# Editing a minibinder against a Nonomuraea anti-sigma factor antagonist

A phenylalanine in a loop is the only aromatic residue at the binding site on this anti-sigma factor antagonist from Nonomuraea. Beside it, helices present leucines and valines bordered by charged side chains. The binder has 65 residues and meets this surface with two helices.

Target sequence: MHAPFAITSEYFGDTAVISLIGELDTTRCPQLDEALGASLSGGRIHLVVDTAELTFCDSMGLRTFLDYVERARQAGGWLRMAGVRGVLRRLLDVTGVSAVVPIDPDVPTALRARLPGGDALGL

Starting binder sequence: SKSLLELVKDLLDSVEGPIDNISYPFKENGGSEEVEEEFEKLEEKVEEFIEKNKDKIEEVIKKNQ

Modelled complex:
């Protein structure tokens, strides 16, 4: 309740950029689940989770990312993370999450991975 | 692969407490003695998980070669 958290979504064809701002804890994971789930059900099978403004992520947050890695794959797409730095990067490395979730330095880089052999414009 | 994803999920289950201790935002960007101590605890638990699950981990690695 006391920690701020916000999600913004931006759509580029079959790709959603879900930006996380503030502190993602167990009480906020339903909001993340709703945003990622709505993106997939709306046909956005490529999910870019932008963590550049994320200041906290607990184990439930990490589990939510892994759940959506699998769900995006089942839909024929993927989930990637962008803007991962500092303590979060170390946490992902130590836990092995970075072995199953591709990490890009920024959103533009992640967006270039939207289609095998193609660009984000649906080629 | 699916089996690697499952292994990572199992690891997360075993280290839930240490992860939640590290993620506190006032200690973000490291350098604090408290964050390093919590990472040492997490790394110890990860090592314990790896040793306990050594055969399963070797099987996953073998399948990905």
């Amino acid at each position: 309740m006391h920690a701020p958290f916000a999600i913004t979504s931006e759509y580029f064809g079959d790709t959603a950029v879900i930006s996380l701002i503030g502190e993602l804890d167990t009480t906020r994971c339903p909001q993340l689940d709703e945003a990622l789930g709505a993106s997939l059900s709306g046909g956005r099978i490529h999910l870019v989770v932008d963590t550049a403004e994320l200041t906290f992520c607990d184990s439930m947050g990490l589990r939510t990312f892994l759940d959506y890695v699998e769900r995006a794959r089942q839909a024929g797409g993927w989930l990637r993370m962008a803007g991962v730095r500092g303590v979060l990067r170390r946490l992902l490395d130590v836990t092995g999450v970075s072995a199953v979730v591709p990490i890009d330095p920024d959103v533009p880089t992640a967006l270039r991975a939207r289609l095998p052999g193609g660009d984000a414009l649906g080629l | 692969s699916k089996s690697l994803l499952e292994l990572v999920k199992d690891l997360l289950d075993s280290v839930e407490g240490p992860i939640d201790n590290i993620s506190y935002p006032f200690k973000e960007n490291g350098g604090s003695e408290e964050v390093e101590e919590e990472f040492e605890k997490l790394e110890e638990k990860v090592e314990e998980f790896i040793e306990k699950n050594k055969d399963k981990i070797e099987e996953v690695i073998k399948k990905n070669q």

Every structure and binding outcome described here is computed rather than measured. Each variant edits the baseline, the best binder so far, which at first is the starting design.

## K9A and V46F

Binder Lys9, in helix 1, lies against target Leu66 and forms a salt bridge with Asp67. Binder Val46, in helix 2, grazes target Val94. Changing them to alanine and phenylalanine is expected to reduce affinity greatly. No reliable bound arrangement emerges, so the cost could lie in the lost lysine contacts, the added bulk, or both.

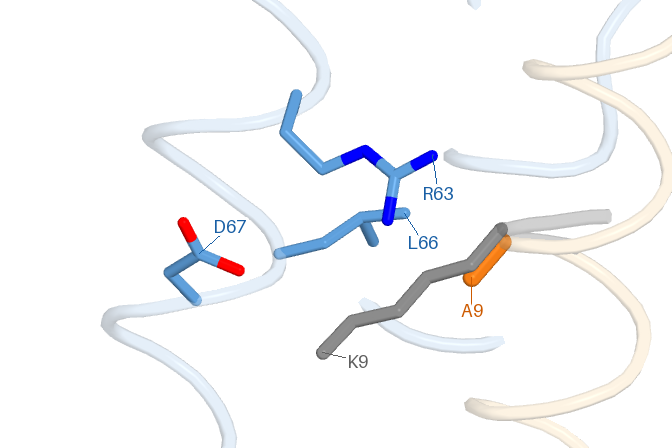
K9A beside target Arg63, Leu66 and Asp67, with the old side chain in gray, the new one in orange and target residues in blue. Here and below, any dashes link polar atoms that lie close in one sampled model; the text follows the consensus of the predictions, so the two can differ.

## K9E, E36A and L42Q

This variant reverses the charge of binder Lys9, the partner of target Asp67. It also trims Glu36, which pairs with target Arg90, and puts a polar amide in place of Leu42, which rests on target Val94. A large drop in affinity is expected. The binder's placement becomes uncertain, plausibly because two salt bridges and a hydrophobic contact are disturbed together.

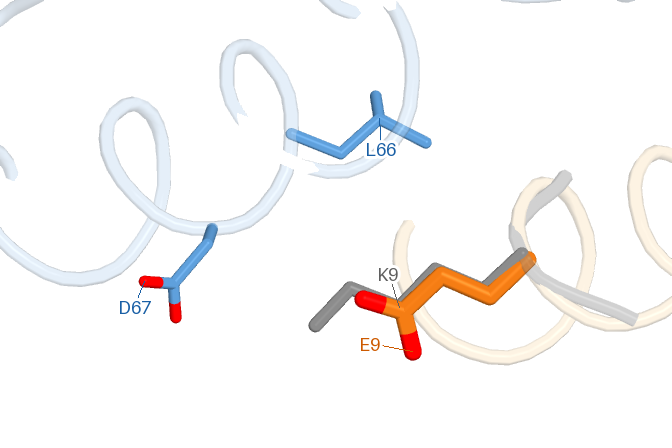
K9E with target Leu66 and Asp67.

## K27W, F39D and E43Y

Binder Lys27 has no consistent target contact, Phe39 covers target Val87, Arg90, Leu91 and Val94, and binder Glu43 pairs with Arg90 while touching Val94. The three edits are expected to reduce affinity. The binder shifts, and its Trp27 reaches target Thr55, Phe56, Cys57, Val87, Leu88 and Leu91. However, Asp39 only skims target Arg90, and binder Glu36 loses its salt bridge. These losses may outweigh the tryptophan's new packing.

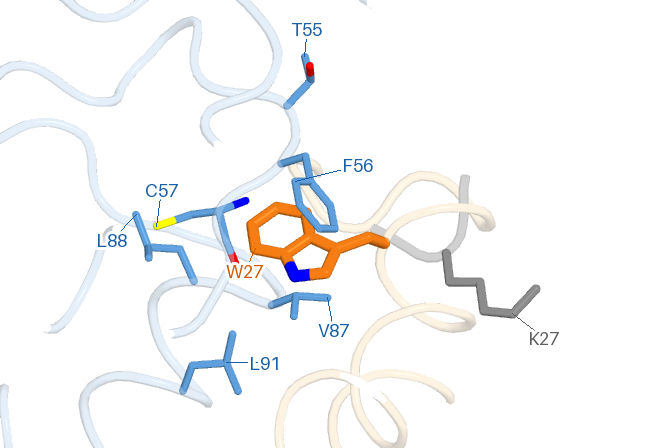
K27W with target Thr55, Phe56, Cys57, Val87, Leu88 and Leu91.

## I19Y and F39Y

Binder Ile19 sits among target Asp58, Ser59, Leu62, Leu91 and Thr95, while Phe39 lies on the target helix spanning Val87 to Val94. With tyrosine at both positions, affinity is expected to fall sharply. The complex cannot be modelled with confidence. These enclosed positions may lack room for larger side chains or partners for their hydroxyls.

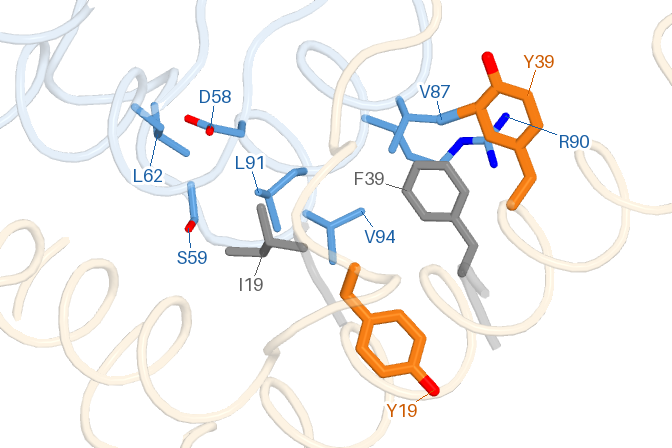
I19Y and F39Y among target Asp58, Ser59, Leu62, Val87, Arg90, Leu91 and Val94.

## D20H and F39T

Binder Asp20 hydrogen-bonds to the side chain and backbone of target Ser59, despite the like charge of nearby Asp58. It becomes histidine, while threonine replaces the Phe39 ring that covers target Leu91 and its neighbors. The pair is expected to reduce affinity severely. No dependable pose remains to explain why, though lost hydrogen bonds and lost nonpolar surface are both candidates.

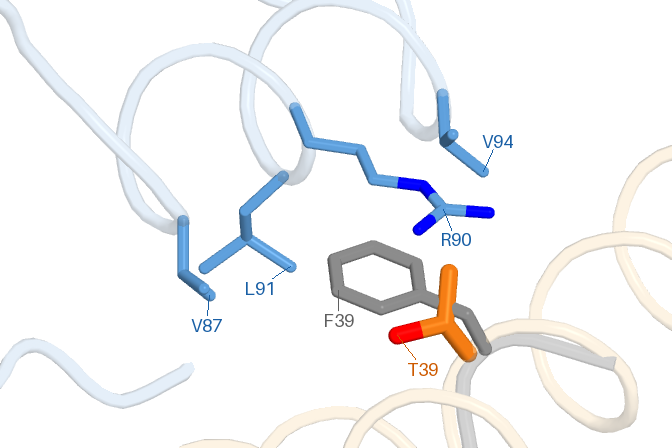
F39T with target Val87, Arg90, Leu91 and Val94.

## S23M and F39M

Binder Ser23 touches target Phe56 and hydrogen-bonds to the Cys57 backbone, and binder Phe39 spans the target's Val87 to Val94 patch. Methionine at both is expected to leave affinity about unchanged. Met23 reaches target Phe56, Val87 and Leu91, whereas Met39 keeps only target Arg90. A gain at one position may offset a loss at the other, and neither edit is kept.

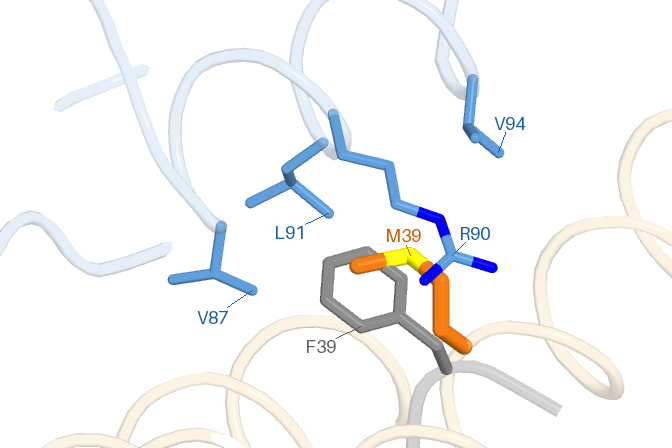
F39M with target Val87, Arg90, Leu91 and Val94.

## V8I, L12M and E43D

Binder Val8 rests on target Gly96 and Val97, Leu12 on target Leu62, Leu66, Thr95 and Val97, and Glu43 pairs with target Arg90. These conservative edits are expected to reduce affinity. Ile8 adds contacts with target Leu66 and Val100, but Met12 moves off Leu66 and Val97 toward target Arg63. The shorter Asp43 loses the salt bridge, and binder Ile19 leaves target Leu91. Several small disruptions may add up.

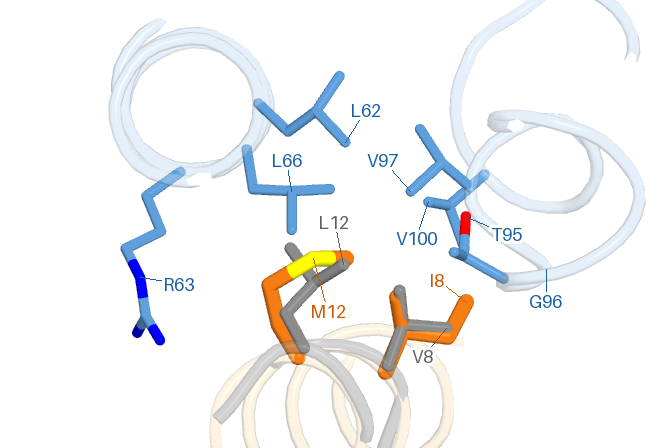
L12M and V8I with target Leu62, Arg63, Leu66, Thr95, Gly96, Val97 and Val100.

## D20S and S23V

Binder Asp20 and Ser23 hydrogen-bond to target Ser59 and Cys57, respectively. Replacing both makes little difference to expected affinity, and the baseline stands. The new residues only brush target Phe56, while binder Phe26 settles against target Leu54, Phe56 and Cys57. Either the hydrogen bonds contribute little or this new packing compensates.

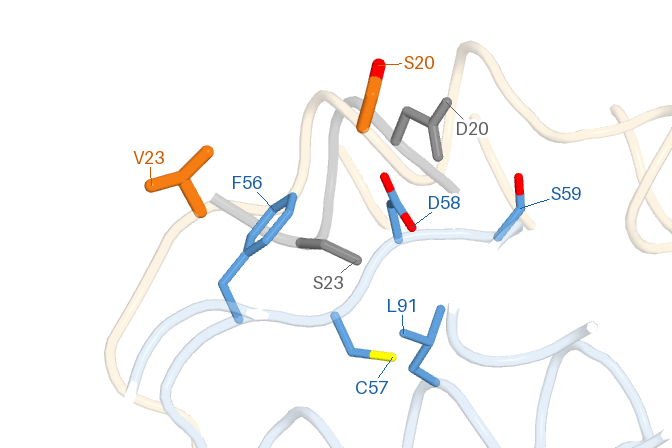
D20S and S23V near target Phe56, Cys57, Asp58, Ser59 and Leu91.

## V8E, L11N and E43M

Binder Val8 and Leu11 cover the target stretch from Thr95 to Val97, and binder Glu43 pairs with target Arg90. The edits make the first two polar and the third nonpolar, which is expected to reduce affinity greatly. The binder has no well-defined placement. One likely cost is stripping water from a carboxylate and an amide where hydrocarbon side chains had fitted.

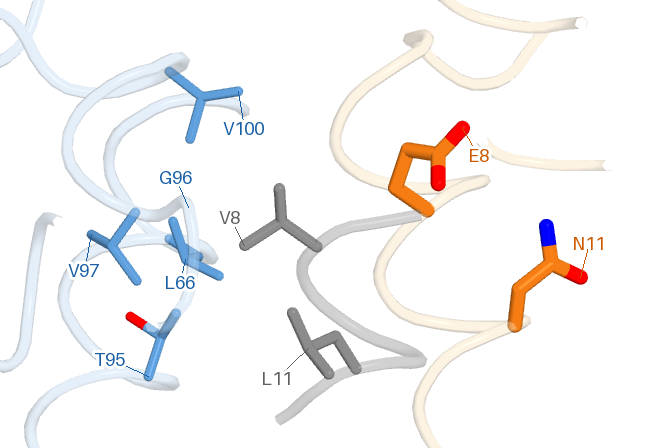
V8E and L11N, laid onto the earlier design's pose, with target Leu66, Thr95, Gly96, Val97 and Val100.

## L12V, I22A and V35M

Binder Leu12 contacts target Leu62, Leu66, Thr95 and Val97, while Ile22 in binder helix 1 and Val35 in helix 2 hardly reach target Val87. Together the edits are expected to enhance affinity, and all three enter the baseline. Val12 keeps only target Leu66, Met35 lies against target Val87, and binder Glu16 gains a salt bridge with target Arg63. The smaller side chains may let helix 1 seat differently, but no edit can be credited alone.

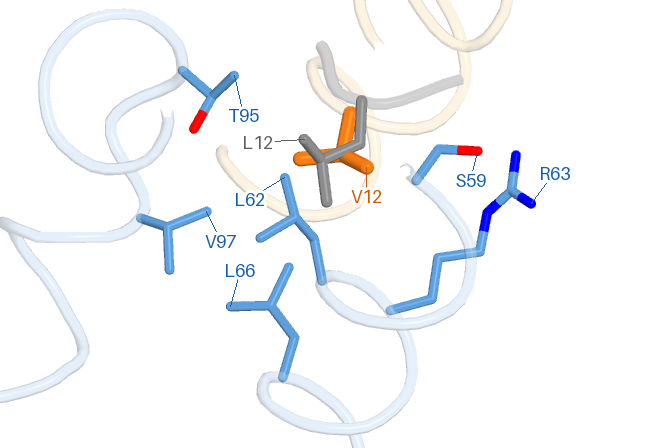
L12V with target Ser59, Leu62, Arg63, Leu66, Thr95 and Val97.

## L11F and F39H

Phenylalanine replaces binder Leu11, which touches target Thr95, and histidine replaces Phe39 on the patch around target Val94. Much weaker affinity is expected. Without a trustworthy pose the cause stays open: the ring at 11 may crowd the interface, or histidine may be too polar for the patch.

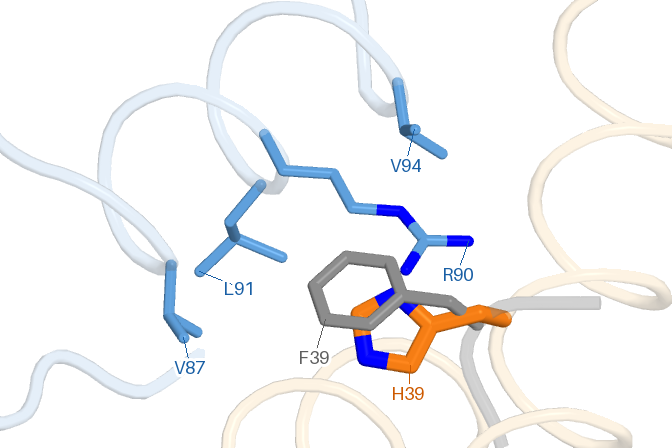
F39H with target Val87, Arg90, Leu91 and Val94.

## L4F and D20L

Binder Leu4 leans on target Val100, and Asp20 hydrogen-bonds to target Ser59. This variant is expected to reduce affinity. Phe4 touches target Ala99 and Val100, and Leu20 touches target Asp58, Ser59 and Leu91. The added nonpolar contact may not repay the combined loss of the Ser59 hydrogen bonds and the bridge from binder Glu16 to target Arg63.

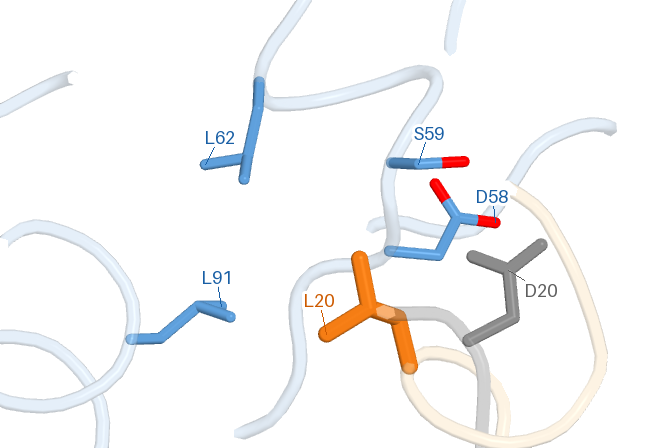
D20L with target Asp58, Ser59, Leu62 and Leu91.

## L4I and Y24E

Binder Leu4 contacts target Val100, while Tyr24, farther along helix 1, just grazes target Phe56. Affinity is expected to drop steeply with these edits. The binder shifts, leaving Ile4 in marginal contact and Glu24 without a steady partner. Isoleucine's branching may fit poorly, and the new negative charge may be unwelcome near target Asp58.

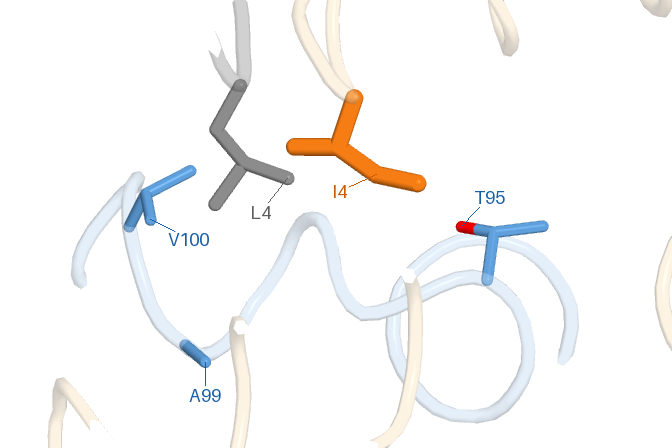
L4I with target Thr95, Ala99 and Val100.

## D13E and F26I

Binder Asp13 forms a salt bridge with target Arg63, and binder Phe26 has no persistent contact. Expected affinity stays roughly level, so the baseline is retained. Glu13 only brushes Arg63, and Ile26 remains off the target, suggesting that this salt bridge is dispensable in this baseline.

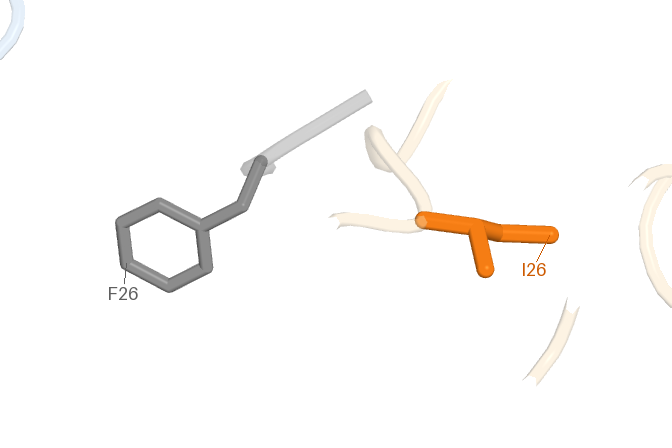
F26I, with the old binder laid onto the new pose and no target residue close enough to draw.

## K9Q, F26Y and V46D

Binder Lys9 contacts target Leu66 and Asp67, binder Phe26 lacks a steady partner, and Val46 skims target Val94. The edits are expected to reduce affinity markedly. Gln9 keeps Leu66 but loses the salt bridge, Tyr26 meets target Val87, and Asp46 sits at the edge of target Val94 and Thr95. Losing a charge pair and placing an acid beside nonpolar surface could both contribute.

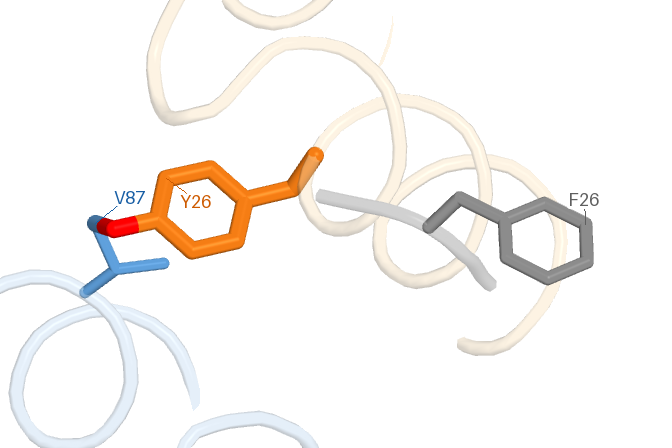
F26Y near target Val87, with the old binder laid onto the new pose.

## F26L and E36L

Leucine replaces both binder Phe26, which has no stable contact, and Glu36, which pairs with target Arg90. A large reduction in affinity is expected. Leu26 reaches target Thr55, Phe56, Val87 and Leu88, but binder Leu36 finds no partner. The lost salt bridge is a plausible cause, although this variant does not isolate it.

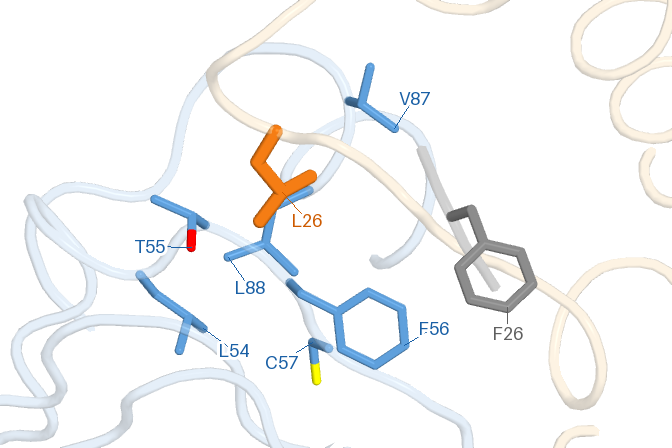
F26L with target Leu54, Thr55, Phe56, Cys57, Val87 and Leu88, the old binder laid onto the new pose.

## E16A and S23M

Binder Glu16 touches target Ser59 and pairs with Arg63, while binder Ser23 meets target Phe56 and the Cys57 backbone. This variant is expected to enhance affinity and becomes the baseline. Ala16 gives up the salt bridge, but Met23 spans target Phe56, Val87 and Leu91. Binder Tyr24 also gains packing on target Phe56 and a hydrogen bond to Asp58. The result fits the idea that F39M earlier masked a benefit from S23M, though E16A may contribute too.

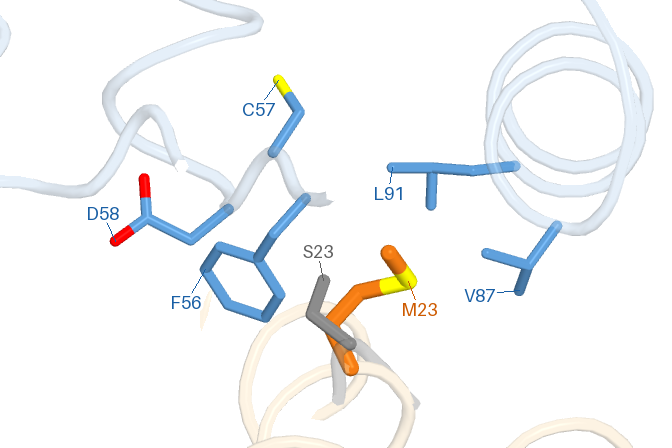
S23M with target Phe56, Cys57, Asp58, Val87 and Leu91.

## D13E and M23Y

Binder Asp13 pairs with target Arg63, and Met23 links target Phe56, Val87 and Leu91. Editing both is expected to reduce affinity. Glu13 loses contact, Tyr23 retains only target Phe56, and binder Tyr24 lets go of target Phe56 and Asp58. Since D13E was part of a neutral variant earlier, the likelier cause is a rigid ring unable to follow methionine's path.

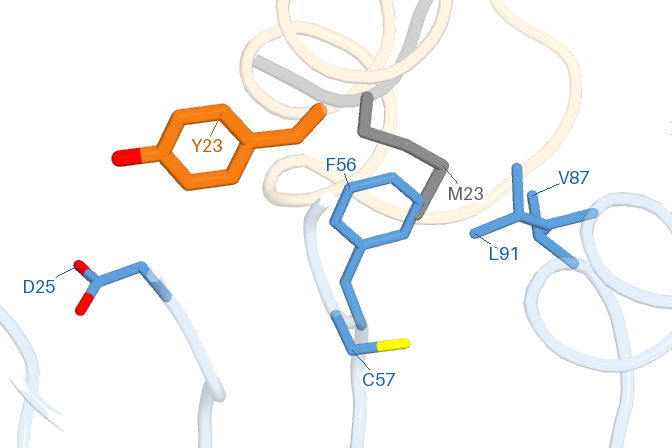
M23Y with target Asp25, Phe56, Cys57, Val87 and Leu91.

## K27R and M35Y

In this baseline, binder Lys27 touches target Phe56 and forms salt bridges with target Glu23 and Asp25, while binder Met35 only grazes target Val87. The edits are expected to enhance affinity, and both are kept. Arg27 holds the same partners, and Tyr35 rests on target Val87 and hydrogen-bonds to Arg90, as binder Phe39 leaves Val87. The tyrosine's contacts and arginine's broader charged group may each help.

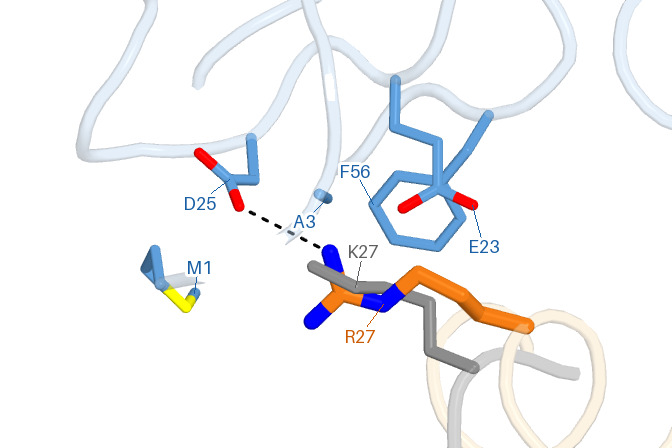
K27R with target Met1, Ala3, Glu23, Asp25 and Phe56.

## The design with L12V, E16A, I22A, S23M, K27R and V35Y

The best design carries these six edits, which together are expected to enhance affinity greatly over the start. Its interface is predicted with confidence.

Final binder sequence: SKSLLELVKDLVDSVAGPIDNAMYPFRENGGSEEYEEEFEKLEEKVEEFIEKNKDKIEEVIKKNQ

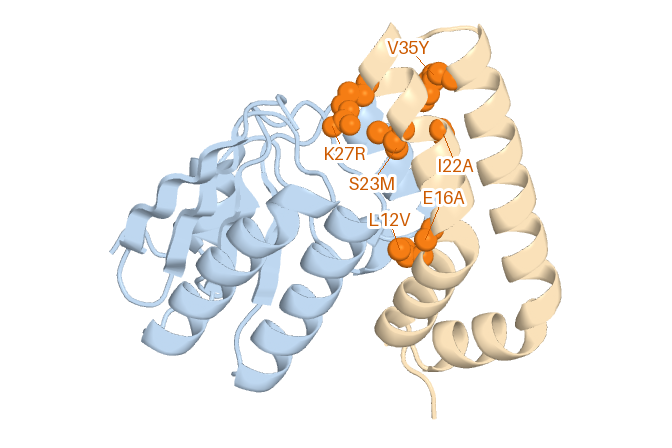
The final complex, with the target in pale blue, the binder in pale orange and side chains that differ from the start as orange spheres.

## What this target wants from a binder

The predictions favor aliphatic side chains at binder positions 4, 5, 8, 11, 12 and 19, covering target Leu66, Leu91, Thr95, Val97 and Val100. Around target Phe56, they favor a flexible methionine at binder position 23, a tyrosine at 24 that can hydrogen-bond to target Asp58, and a positive residue at 27 facing target Glu23 and Asp25. On binder helix 2, the preferred set is aromatic Tyr35 and Phe39 with Leu42, against target Val87, Arg90 and Val94.

At the rim, the best model pairs binder Glu36 with target Arg90, and binder Lys9 with a target acid, now Glu70 rather than Asp67. Binder Asp13 and Asp20 also make polar contacts, but appear more replaceable.

The predictions argue against polar residues in the hydrophobic face, aromatic bulk at 11, 19 or 23, and removing the charges at 9 or 36. No variant that replaces Phe39 is expected to enhance affinity, and extra contacts often fail to offset losses elsewhere. Because every variant combines edits, these preferences for individual positions remain inferences.